# Shaping a two-helix minibinder against a Mesorhizobium gene transfer agent protein

The surface covered by this binder was a largely hydrophobic stretch of helices, bordered by a strand, loops and a few charged side chains. It belongs to a gene transfer agent protein from an unclassified Mesorhizobium, and the sequence used may be just one domain. All structures and binding effects here came from computation rather than experiment.

Target sequence: MSDLTHIDEFFGDSVKRFDLHANGFDQLIELNEKLGEGPLVTFRRIYSGQWRVQDIREVLRLGLIGGGTTPAEAHKLMTRYFERSPLGEHAALALAVMSAAIVGRKSEEDPAPTAIEAAVVVTGGDA

Starting binder, 64 residues in two helices: MSRDDDSAFLRALLRKYEEEARRSHNPEARRRVRRFLRIYKFVMEVVDELDRLEEEARRRRRRR

A model of the two together, with the target as the first chain:
């Protein structure tokens, strides 16, 4: 109940929904086929900085489609915004998109990102 | 590369955005840093969980 498989995050000009888990795994299956790797291998490649441009592009594109963006609009968004900003920001977003699909994230009941987030997060990260 | 090198890319990016936000005094740069910190925290929590699961699986294999 508390786990979500999507990420709502700013991309291009507004907040977009990314959900690789949607539509009966259609997007995840296509991702695997396009990249030739399973989700954890792709995740680790991006996490370690050994990503190829298509690793990031396809994660974000298919995430948008799973999140409700039409395939044509997703293609336009990638052409317009993916190509116009540094790839590092997109790589970080791609990791979050995959993290939600593989492990999940907390729902809107999440108290951690509230008033104490900055102090607690730093301390908790040290643990 | 080493285990520390596995996250070196994300850490370098964080340092870059923090410097950019500080140097430019740009509200957009500050929003970028906040967004990145949120993403970074989530990703690292997932990485820590995946590392734990891999270690547990390895221990179970070794018990043979």
């Amino acid at each position: 109940m508390s786990d979500l498989t999507h990420i709502d995050e700013f991309f291009g000009d507004s907040v977009k929904r990314f959900d690789l888990h949607a539509n009966g795994f259609d997007q995840l299956i296509e991702l695997n086929e396009k990249l030739g790797e399973g989700p954890l291998v792709t995740f680790r490649r991006i996490y370690s900085g050994q990503w190829r441009v298509q690793d990031i592009r396809e994660v974000l594109r298919l995430g948008l489609i799973g999140g409700g963006t039409t395939p044509a609009e997703a293609h336009k968004l990638m052409t317009r915004y993916f190509e116009r900003s540094p790839l590092g920001e997109h790589a970080a977003l791609a990791l979050a998109v995959m993290s939600a699909a593989i492990v999940g994230r907390k729902s809107e009941e999440d108290p951690a990102p509230t008033a104490i987030e900055a102090a607690v997060v730093v301390t908790g990260g040290d643990a | 590369m080493s285990r520390d090198d596995d996250s070196a890319f994300l850490r370098a990016l964080l340092r870059k955005y923090e410097e950019e936000a500080r140097r430019s005094h740009n509200p957009e740069a500050r929003r970028r840093v906040r967004r990145f910190l949120r993403i970074y925290k989530f990703v690292m929590e997932v990485v820590d969980e995946l590392d734990r699961l891999e270690e547990e699986a390895r221990r179970r294999r070794r018990r043979r």

Each design added swaps to the current lead, initially the starting binder, and was compared with it. Swaps always refer to the binder. Because they came in groups, explanations for individual swaps are inferences.

## The edges of the helical face

The first design combined Lys41Gln and Leu50Phe, both in helix 2. Lys41 had grazed target Ala112, while Leu50 lay lightly against target Leu40, Phe43 and Val103. The result was a poorer predicted binder. Gln41 found no lasting partner and Phe50 rested only on target Val103, so the rigid ring may have suited this hydrophobic patch less well than leucine.

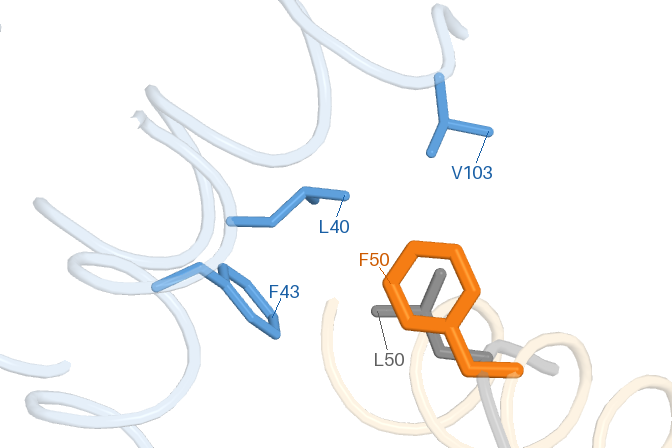
Leu50Phe beside target Leu40, Phe43 and Val103, with the old side chain in gray, the new one in orange and target residues in blue. The close-ups each come from a single predicted structure, whose polar contacts are dashed; the text follows the consensus of the predictions, so the two can differ.

Next came Phe9Tyr and Val46Ile. Phe9, in helix 1, had sat against target Gly49, Trp51 and Ala91, and Val46 against target Ser99 and Val103. This design was predicted to bind more weakly. Tyr9 hydrogen-bonded to target Trp51 and the backbone of target Ile46, and Ile46 of the binder kept valine's partners. However, binder Leu10 lost target Tyr47 and Leu95, suggesting that the new bonds came at the expense of nearby packing.

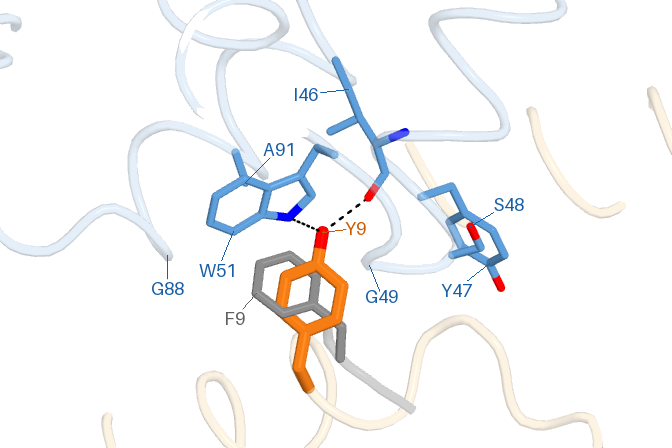
Phe9Tyr among target Ile46, Tyr47, Gly49, Trp51 and Ala91.

Asp6Gly was paired with Leu37Tyr. Asp6 had leaned on target Tyr47, whereas Leu37 had no regular contact. The pair gave a better predicted binder and became the current lead. Gly6 only brushed target Tyr47 and Tyr37 stayed off the target, but binder Ser7 gained a backbone hydrogen bond to that tyrosine, and binder Met1 and Leu50 settled against target Phe43. Removing the aspartate side chain plausibly let the start of helix 1 sit more snugly, although Tyr37 may have contributed indirectly.

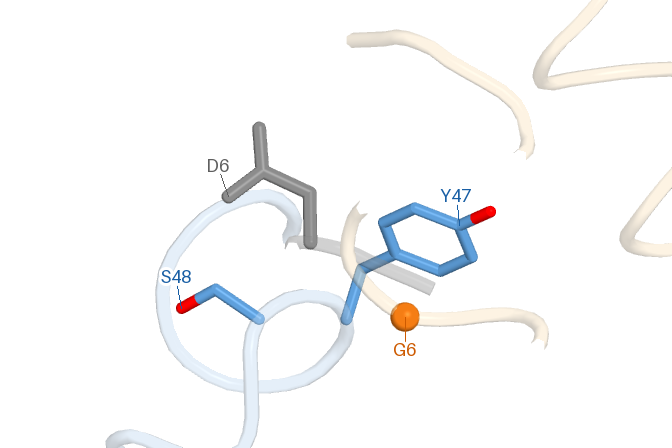
Asp6Gly next to target Tyr47 and Ser48.

## The start of helix 1 and the middle of helix 2

Asp5Glu, Ser7Glu and Phe42Thr arrived together. Asp5 had skimmed target Tyr47, Ser7 had made the backbone bond to it, and Phe42 had spanned target Ile7, Ala96, Ser99, Ala100 and Arg105. Predicted binding was far weaker. No reliable bound arrangement emerged, so there were no new contacts to interpret. Disturbing two separate regions at once may have been too much.

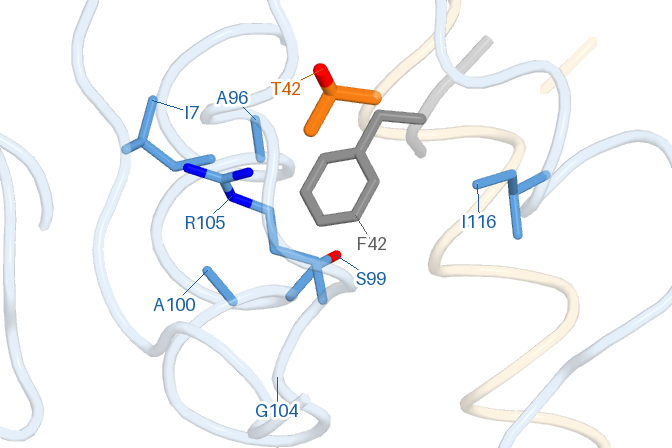
Phe42Thr with target Ile7, Ala96, Ser99, Ala100 and Arg105.

Another design carried Val46Ala and Glu54Asp. Val46 had touched target Ser99 and Val103, and Glu54 had formed a salt bridge with target Arg44. Predicted binding was essentially unchanged, and the lead stayed. Ala46 kept both partners, binder Glu49 reached target Val103, and the shorter Asp54 lost the bridge. Either valine's bulk and the bridge were both dispensable, or the effects cancelled.

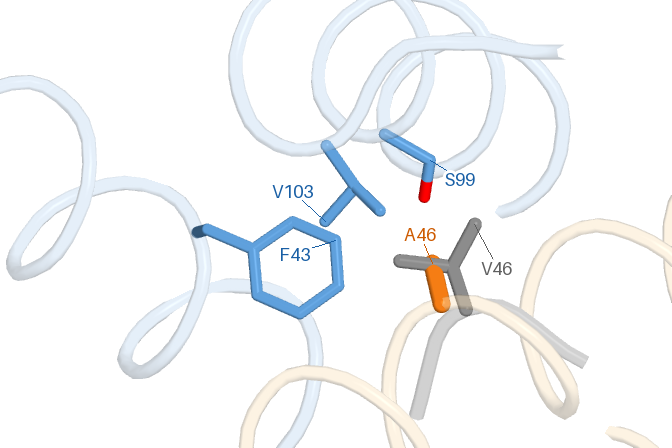
Val46Ala facing target Phe43, Ser99 and Val103.

Asp5Ser, Phe42Ile and Leu50Trp followed. Asp5 had been at the fringe of target Tyr47, Phe42 in its broad site around target Ala96, and Leu50 against target Leu40, Phe43 and Val103. This was a much poorer predicted binder. Ser5 made no lasting contact, Ile42 kept target Ile7, Ala96 and Arg105, and Trp50 held only target Leu40. The binder shifted and its Met1 came away, perhaps because tryptophan crowded the patch that Met1 and Leu50 had shared.

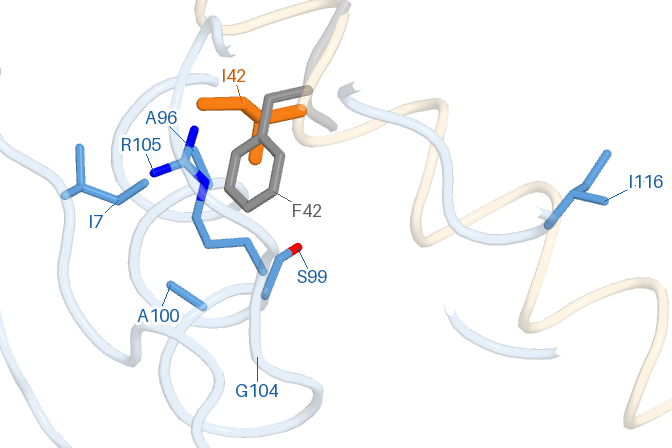
Phe42Ile near target Ile7, Ala96, Ser99 and Arg105.

Asp5Met and Gly6Val replaced neighbors that had only glanced off target Tyr47. The design was predicted to bind far more weakly. Met5 found no partner, while Val6 pressed against target Tyr47 and Ser48. The binder moved, and its Met1 lost target Phe43, Arg44 and Tyr47. A branched side chain at position 6 probably took up room needed for a close approach.

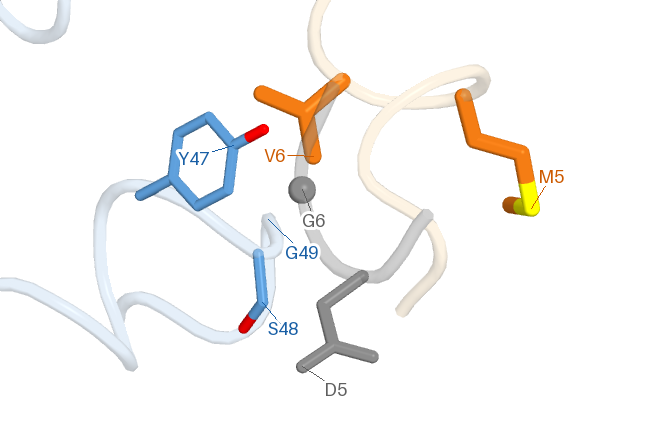
Gly6Val and Asp5Met alongside target Tyr47, Ser48 and Gly49.

Ser7Trp came with Arg35Ile. Ser7 had supplied the backbone bond to target Tyr47, and Arg35 had lain on target Phe10 while forming a salt bridge with target Glu89. A much poorer predicted binder resulted. Trp7 merely grazed the tyrosine, and Ile35 touched target Glu9 and Phe10 but had no charge to offer. Losing both polar links likely outweighed a new hydrogen bond from binder Tyr17 to target Glu89.

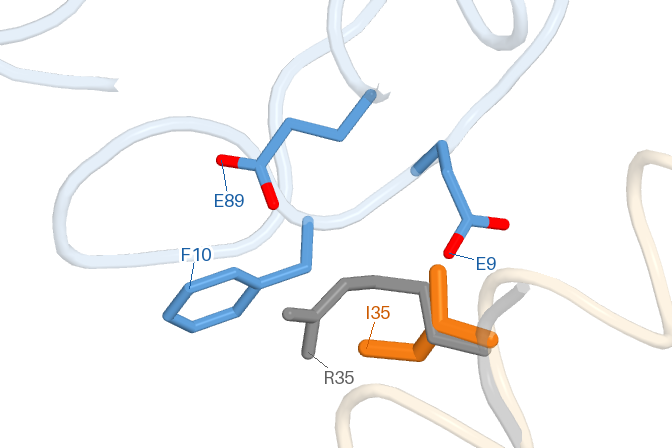
Arg35Ile beside target Glu9, Phe10 and Glu89.

## The N-terminus and its neighbors

Met1Phe was combined with Phe42Ile. Met1 had stretched across target Phe43, Arg44 and Tyr47, and Phe42 from target Ile7 to Arg105. Binding was predicted to be weaker. Phe1 traded target Tyr47 for Leu40, Ile42 retained only target Ala96, and binder Leu50 lost target Phe43. The terminal ring may have competed with Leu50, though reduced packing at position 42 could also have mattered.

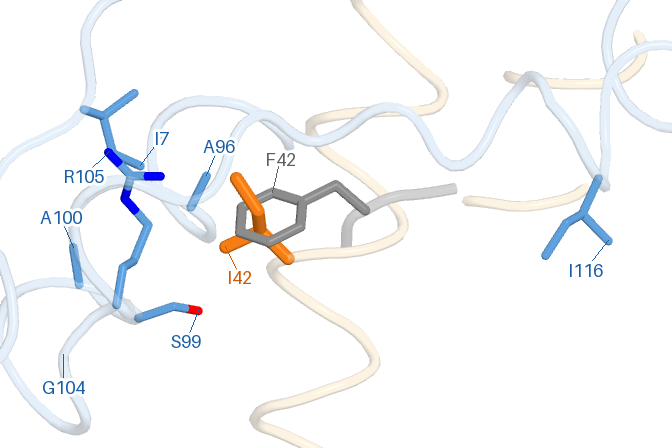
Phe42Ile with target Ile7, Ala96, Ala100 and Arg105.

Met1Trp and Leu50Met changed two residues that had shared target Phe43, with Met1 also on target Arg44 and Tyr47 and Leu50 on target Leu40 and Val103. They made a poorer predicted binder. Trp1 touched only target Arg44, Met50 sat loosely, and binder Glu54 lost its salt bridge. Both replacements were hydrophobic, which suggests that shape mattered here as well.

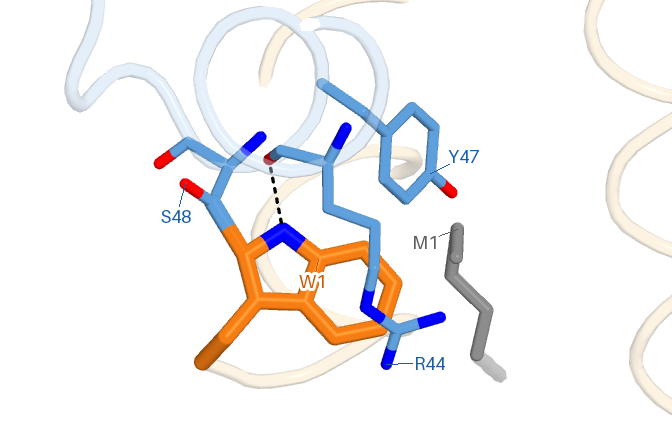
Met1Trp near target Arg44, Tyr47 and Ser48, with the old binder superimposed on the new pose.

Then came Leu10Ile, Tyr17Ser and Glu49Leu. Leu10 had rested on target Ala92, Tyr17 had brushed target Glu89, and Glu49 had lacked a consistent partner. This combination was predicted to bind much more weakly. Ile10 moved to target Leu95, Ser17 lost contact, and Leu49 scarcely reached target Val103. Binder Met1 also let go, so isoleucine's branching near the backbone may have changed how helix 1 sat.

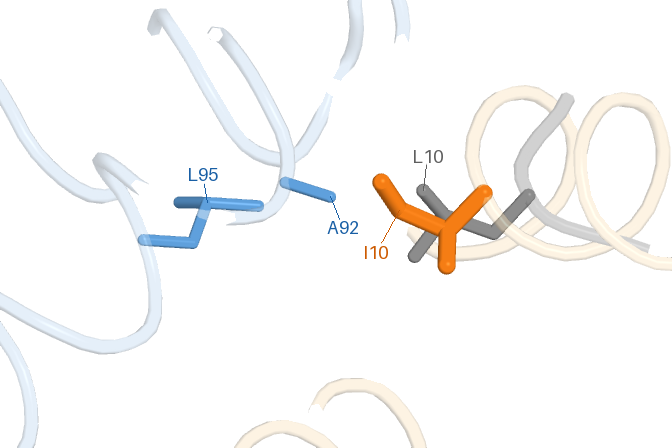
Leu10Ile by target Ala92 and Leu95, with the old binder overlaid on the new pose.

## The acidic rim and the adjoining helix

Arg35Val, Phe36Gln and Val46Met all lay in helix 2. Arg35 had engaged target Phe10 and Glu89, Phe36 had covered target Glu89 and Ala92, and Val46 had met target Ser99 and Val103. The design was a poorer predicted binder. Val35 touched just target Glu9 and Gln36 made only faint contact, while Met46 added target Phe43 and Ile102. That extra reach apparently did not make up for losing a charge and an aromatic ring.

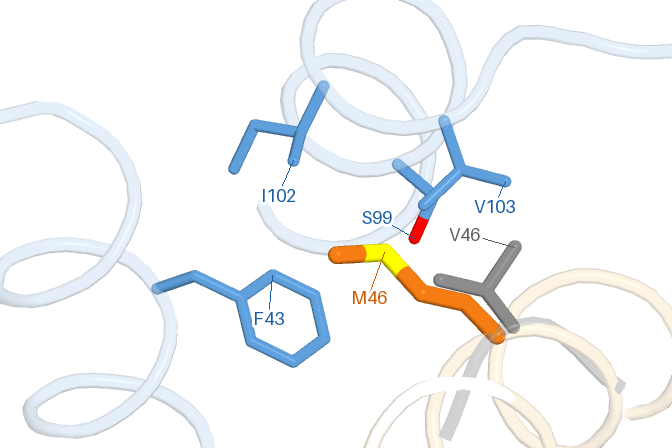
Val46Met among target Phe43, Ser99, Ile102 and Val103.

Arg32Gln accompanied Glu45Ala. Arg32 had formed a salt bridge with target Glu89, and Glu45 had no regular partner. Predicted binding weakened. Gln32 hardly reached the glutamate, Ala45 stayed clear of the target, and binder Arg35 lost its own bridge to target Glu89. Lost charge pairing was the likeliest cause.

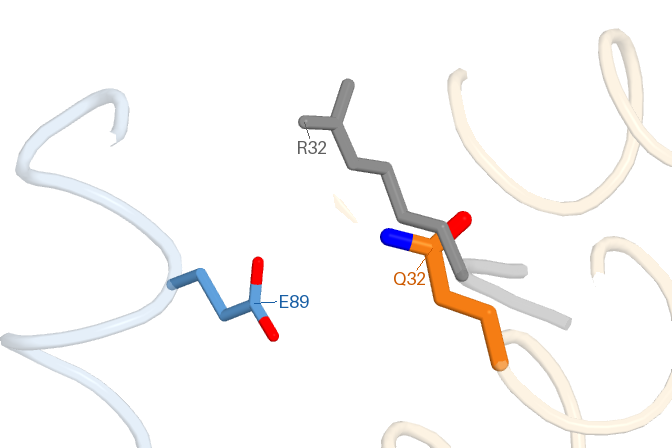
Arg32Gln opposite target Glu89.

Glu18Ile, Phe42Thr and Val46Ala involved both helices. Glu18 had made no lasting contact, Phe42 had filled the site around target Ala96, and Val46 had adjoined target Ser99 and Val103. This design was predicted to bind more tightly and became the current lead. In a shifted pose, Ile18 met target Ala119, Thr42 touched only target Ala96, and Ala46 kept its partners. Binder Val43 gained target Tyr47, and binder Glu49 gained target Val103.

Two smaller side chains a turn apart may have let helix 2 reseat while Ile18 added hydrophobic contact. Since Phe42Thr and Val46Ala had each appeared earlier without a gain, the benefit seemed to depend on the accompanying swaps.

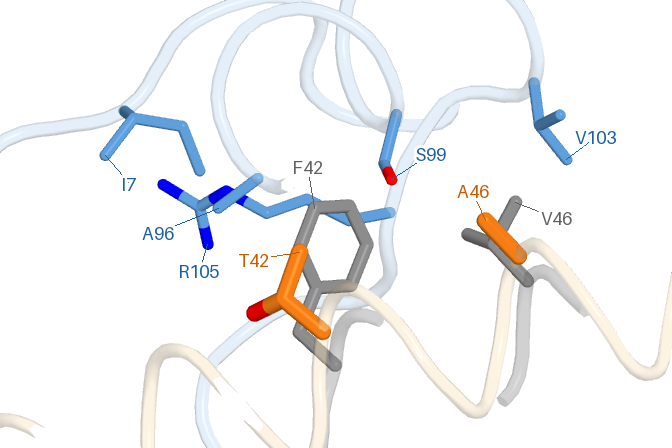
Phe42Thr and Val46Ala facing target Ile7, Ala96, Ser99, Val103 and Arg105, with the old binder superimposed on the new pose.

Arg30Ile and Arg35Lys came next. Arg30 had been free of the target, and Arg35 now lay on target Glu9 and Phe10. The design was a comparable predicted binder and was not kept. Ile30 made no regular contact, while Lys35 touched target Glu9 and hydrogen-bonded to the backbone of target Phe10. Helix 1 gained target Val120 and Thr123 but lost Gly88 and Ala119. Lysine seemed an adequate substitute, being long and positive too.

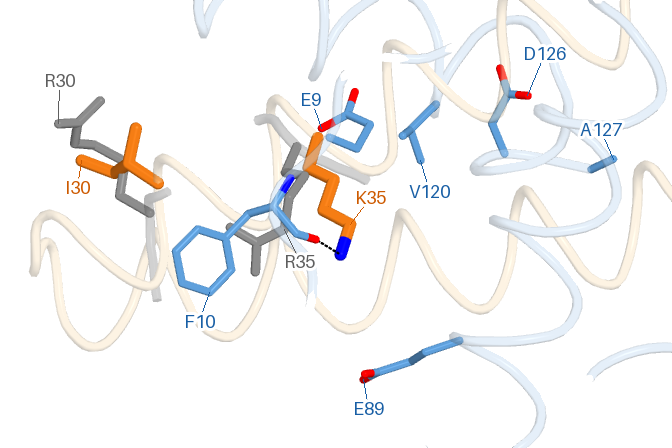
Arg35Lys and Arg30Ile with target Glu9, Phe10, Glu89 and Val120.

## Across both helices

Phe9Asn, Arg35Asn and Thr42Phe replaced residues that had touched target Gly88, target Glu9 and Phe10, and target Ala96, respectively. Predicted binding was far weaker. Asn9 only skimmed target Tyr47, Ser48 and Gly49, and Asn35 lost contact. Phe42 recovered its broad set of partners, but that evidently could not offset short polar residues at the other two sites, and it may have suited this lead less well.

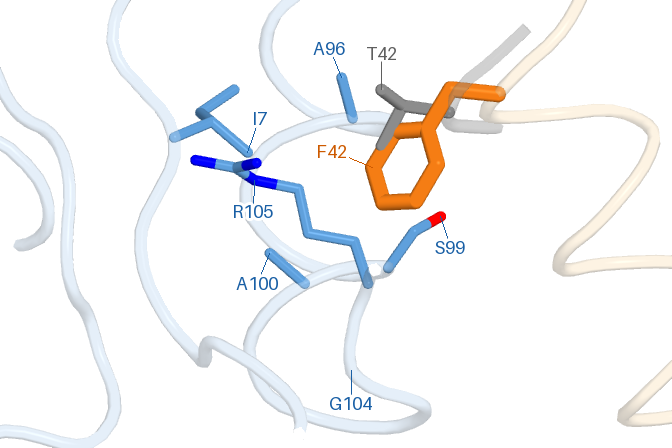
Thr42Phe among target Ile7, Ala96, Ser99, Ala100 and Arg105.

Leu10Met was joined by Leu50Val. Leu10 had sat on target Ala92, and Leu50 on target Phe43 and Val103. The outcome was a poorer predicted binder. Met10 kept its partner and added target Tyr47, but Val50 touched only target Leu40. Valine was probably too short to span the patch as leucine had.

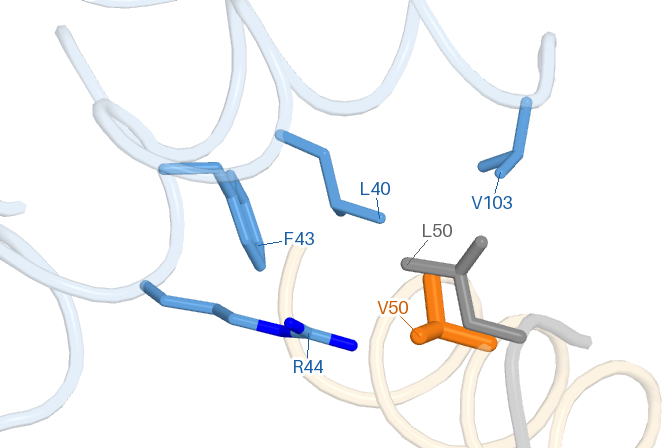
Leu50Val near target Leu40, Phe43, Arg44 and Val103.

Arg35Lys returned with Lys41Arg. Arg35 had lain against target Glu9 and Phe10, and Lys41 had grazed target Glu109. The design was predicted to bind about as tightly as the lead, which was retained. Lys35 again bonded to the backbone of target Phe10, and Arg41 lightly touched target Glu108 and Pro111. Both swaps preserved charge, which likely explained the tolerance.

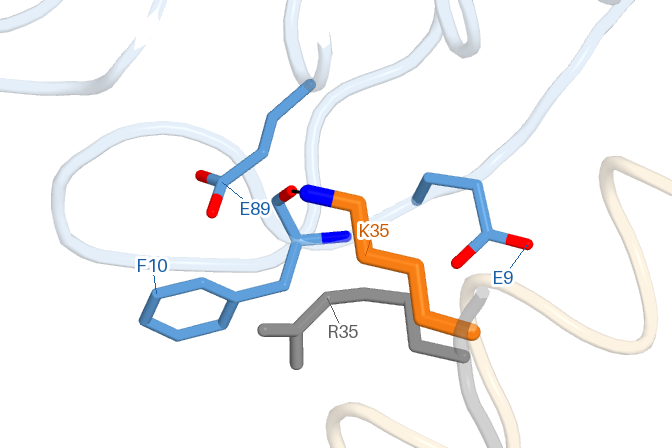
Arg35Lys against target Glu9, Phe10 and Glu89.

Gly6Val was also tried with Arg38Ser. Gly6 had brushed target Tyr47, and Arg38 had formed a salt bridge with target Glu9. This was a far poorer predicted binder. Ser38 could not keep the bridge, and as Val6 pressed on target Tyr47, binder Arg3 and Ser7 lost their backbone hydrogen bonds to it. Crowding at position 6 again seemed likely, compounded by the missing charge.

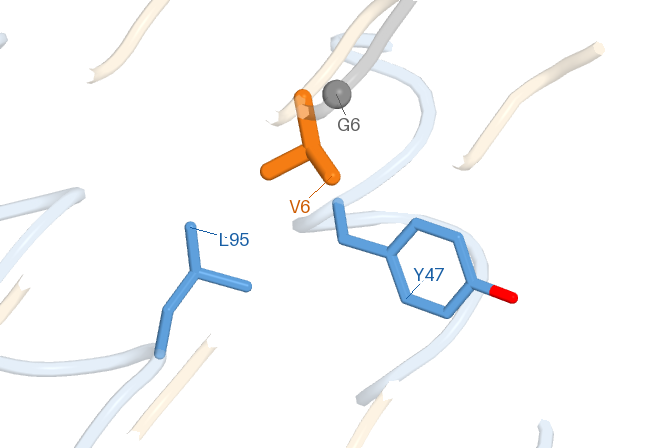
Gly6Val beside target Tyr47 and Leu95.

## What this surface wants

The best design carried Asp6Gly, Glu18Ile, Leu37Tyr, Phe42Thr and Val46Ala. It was a far better predicted binder than the start, with a confidently modelled interface.

Its sequence: MSRDDGSAFLRALLRKYIEEARRSHNPEARRRVRRFYRIYKTVMEAVDELDRLEEEARRRRRRR

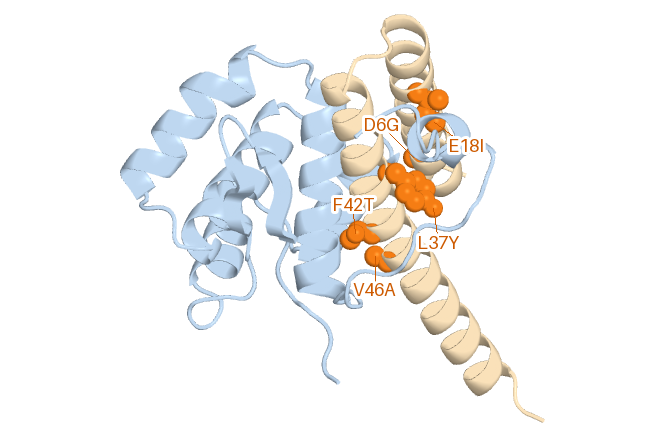
The final complex, with the target in pale blue, the binder in pale orange and side chains that differ from the start as orange spheres.

The predictions favored a hydrophobic center, with binder Leu10, Phe36, Ile39, Val43 and Val47 covering target Phe43, Tyr47, Ala92, Leu93, Leu95 and Ala96, and binder Phe9 and Leu13 over target Gly88. Leucine looked best at binder position 50, since every design with Phe, Trp, Met or Val there was predicted to bind more weakly, though always alongside other swaps. Small residues at binder positions 42 and 46 were favored in combination with Ile18.

Near target Tyr47, the predictions favored Gly6 and Ser7 on the binder, leaving room for backbone hydrogen bonds. Toward target Glu9 and Glu89, they favored long, positive side chains at binder positions 32, 35 and 38, with lysine tolerated at 35. They argued against neutralizing those charges, adding bulk at 6 or 7, or placing an aromatic residue at position 1. Extra contacts at one residue often came with losses elsewhere, so the fit of both helices seemed to matter more than the reach of any one side chain.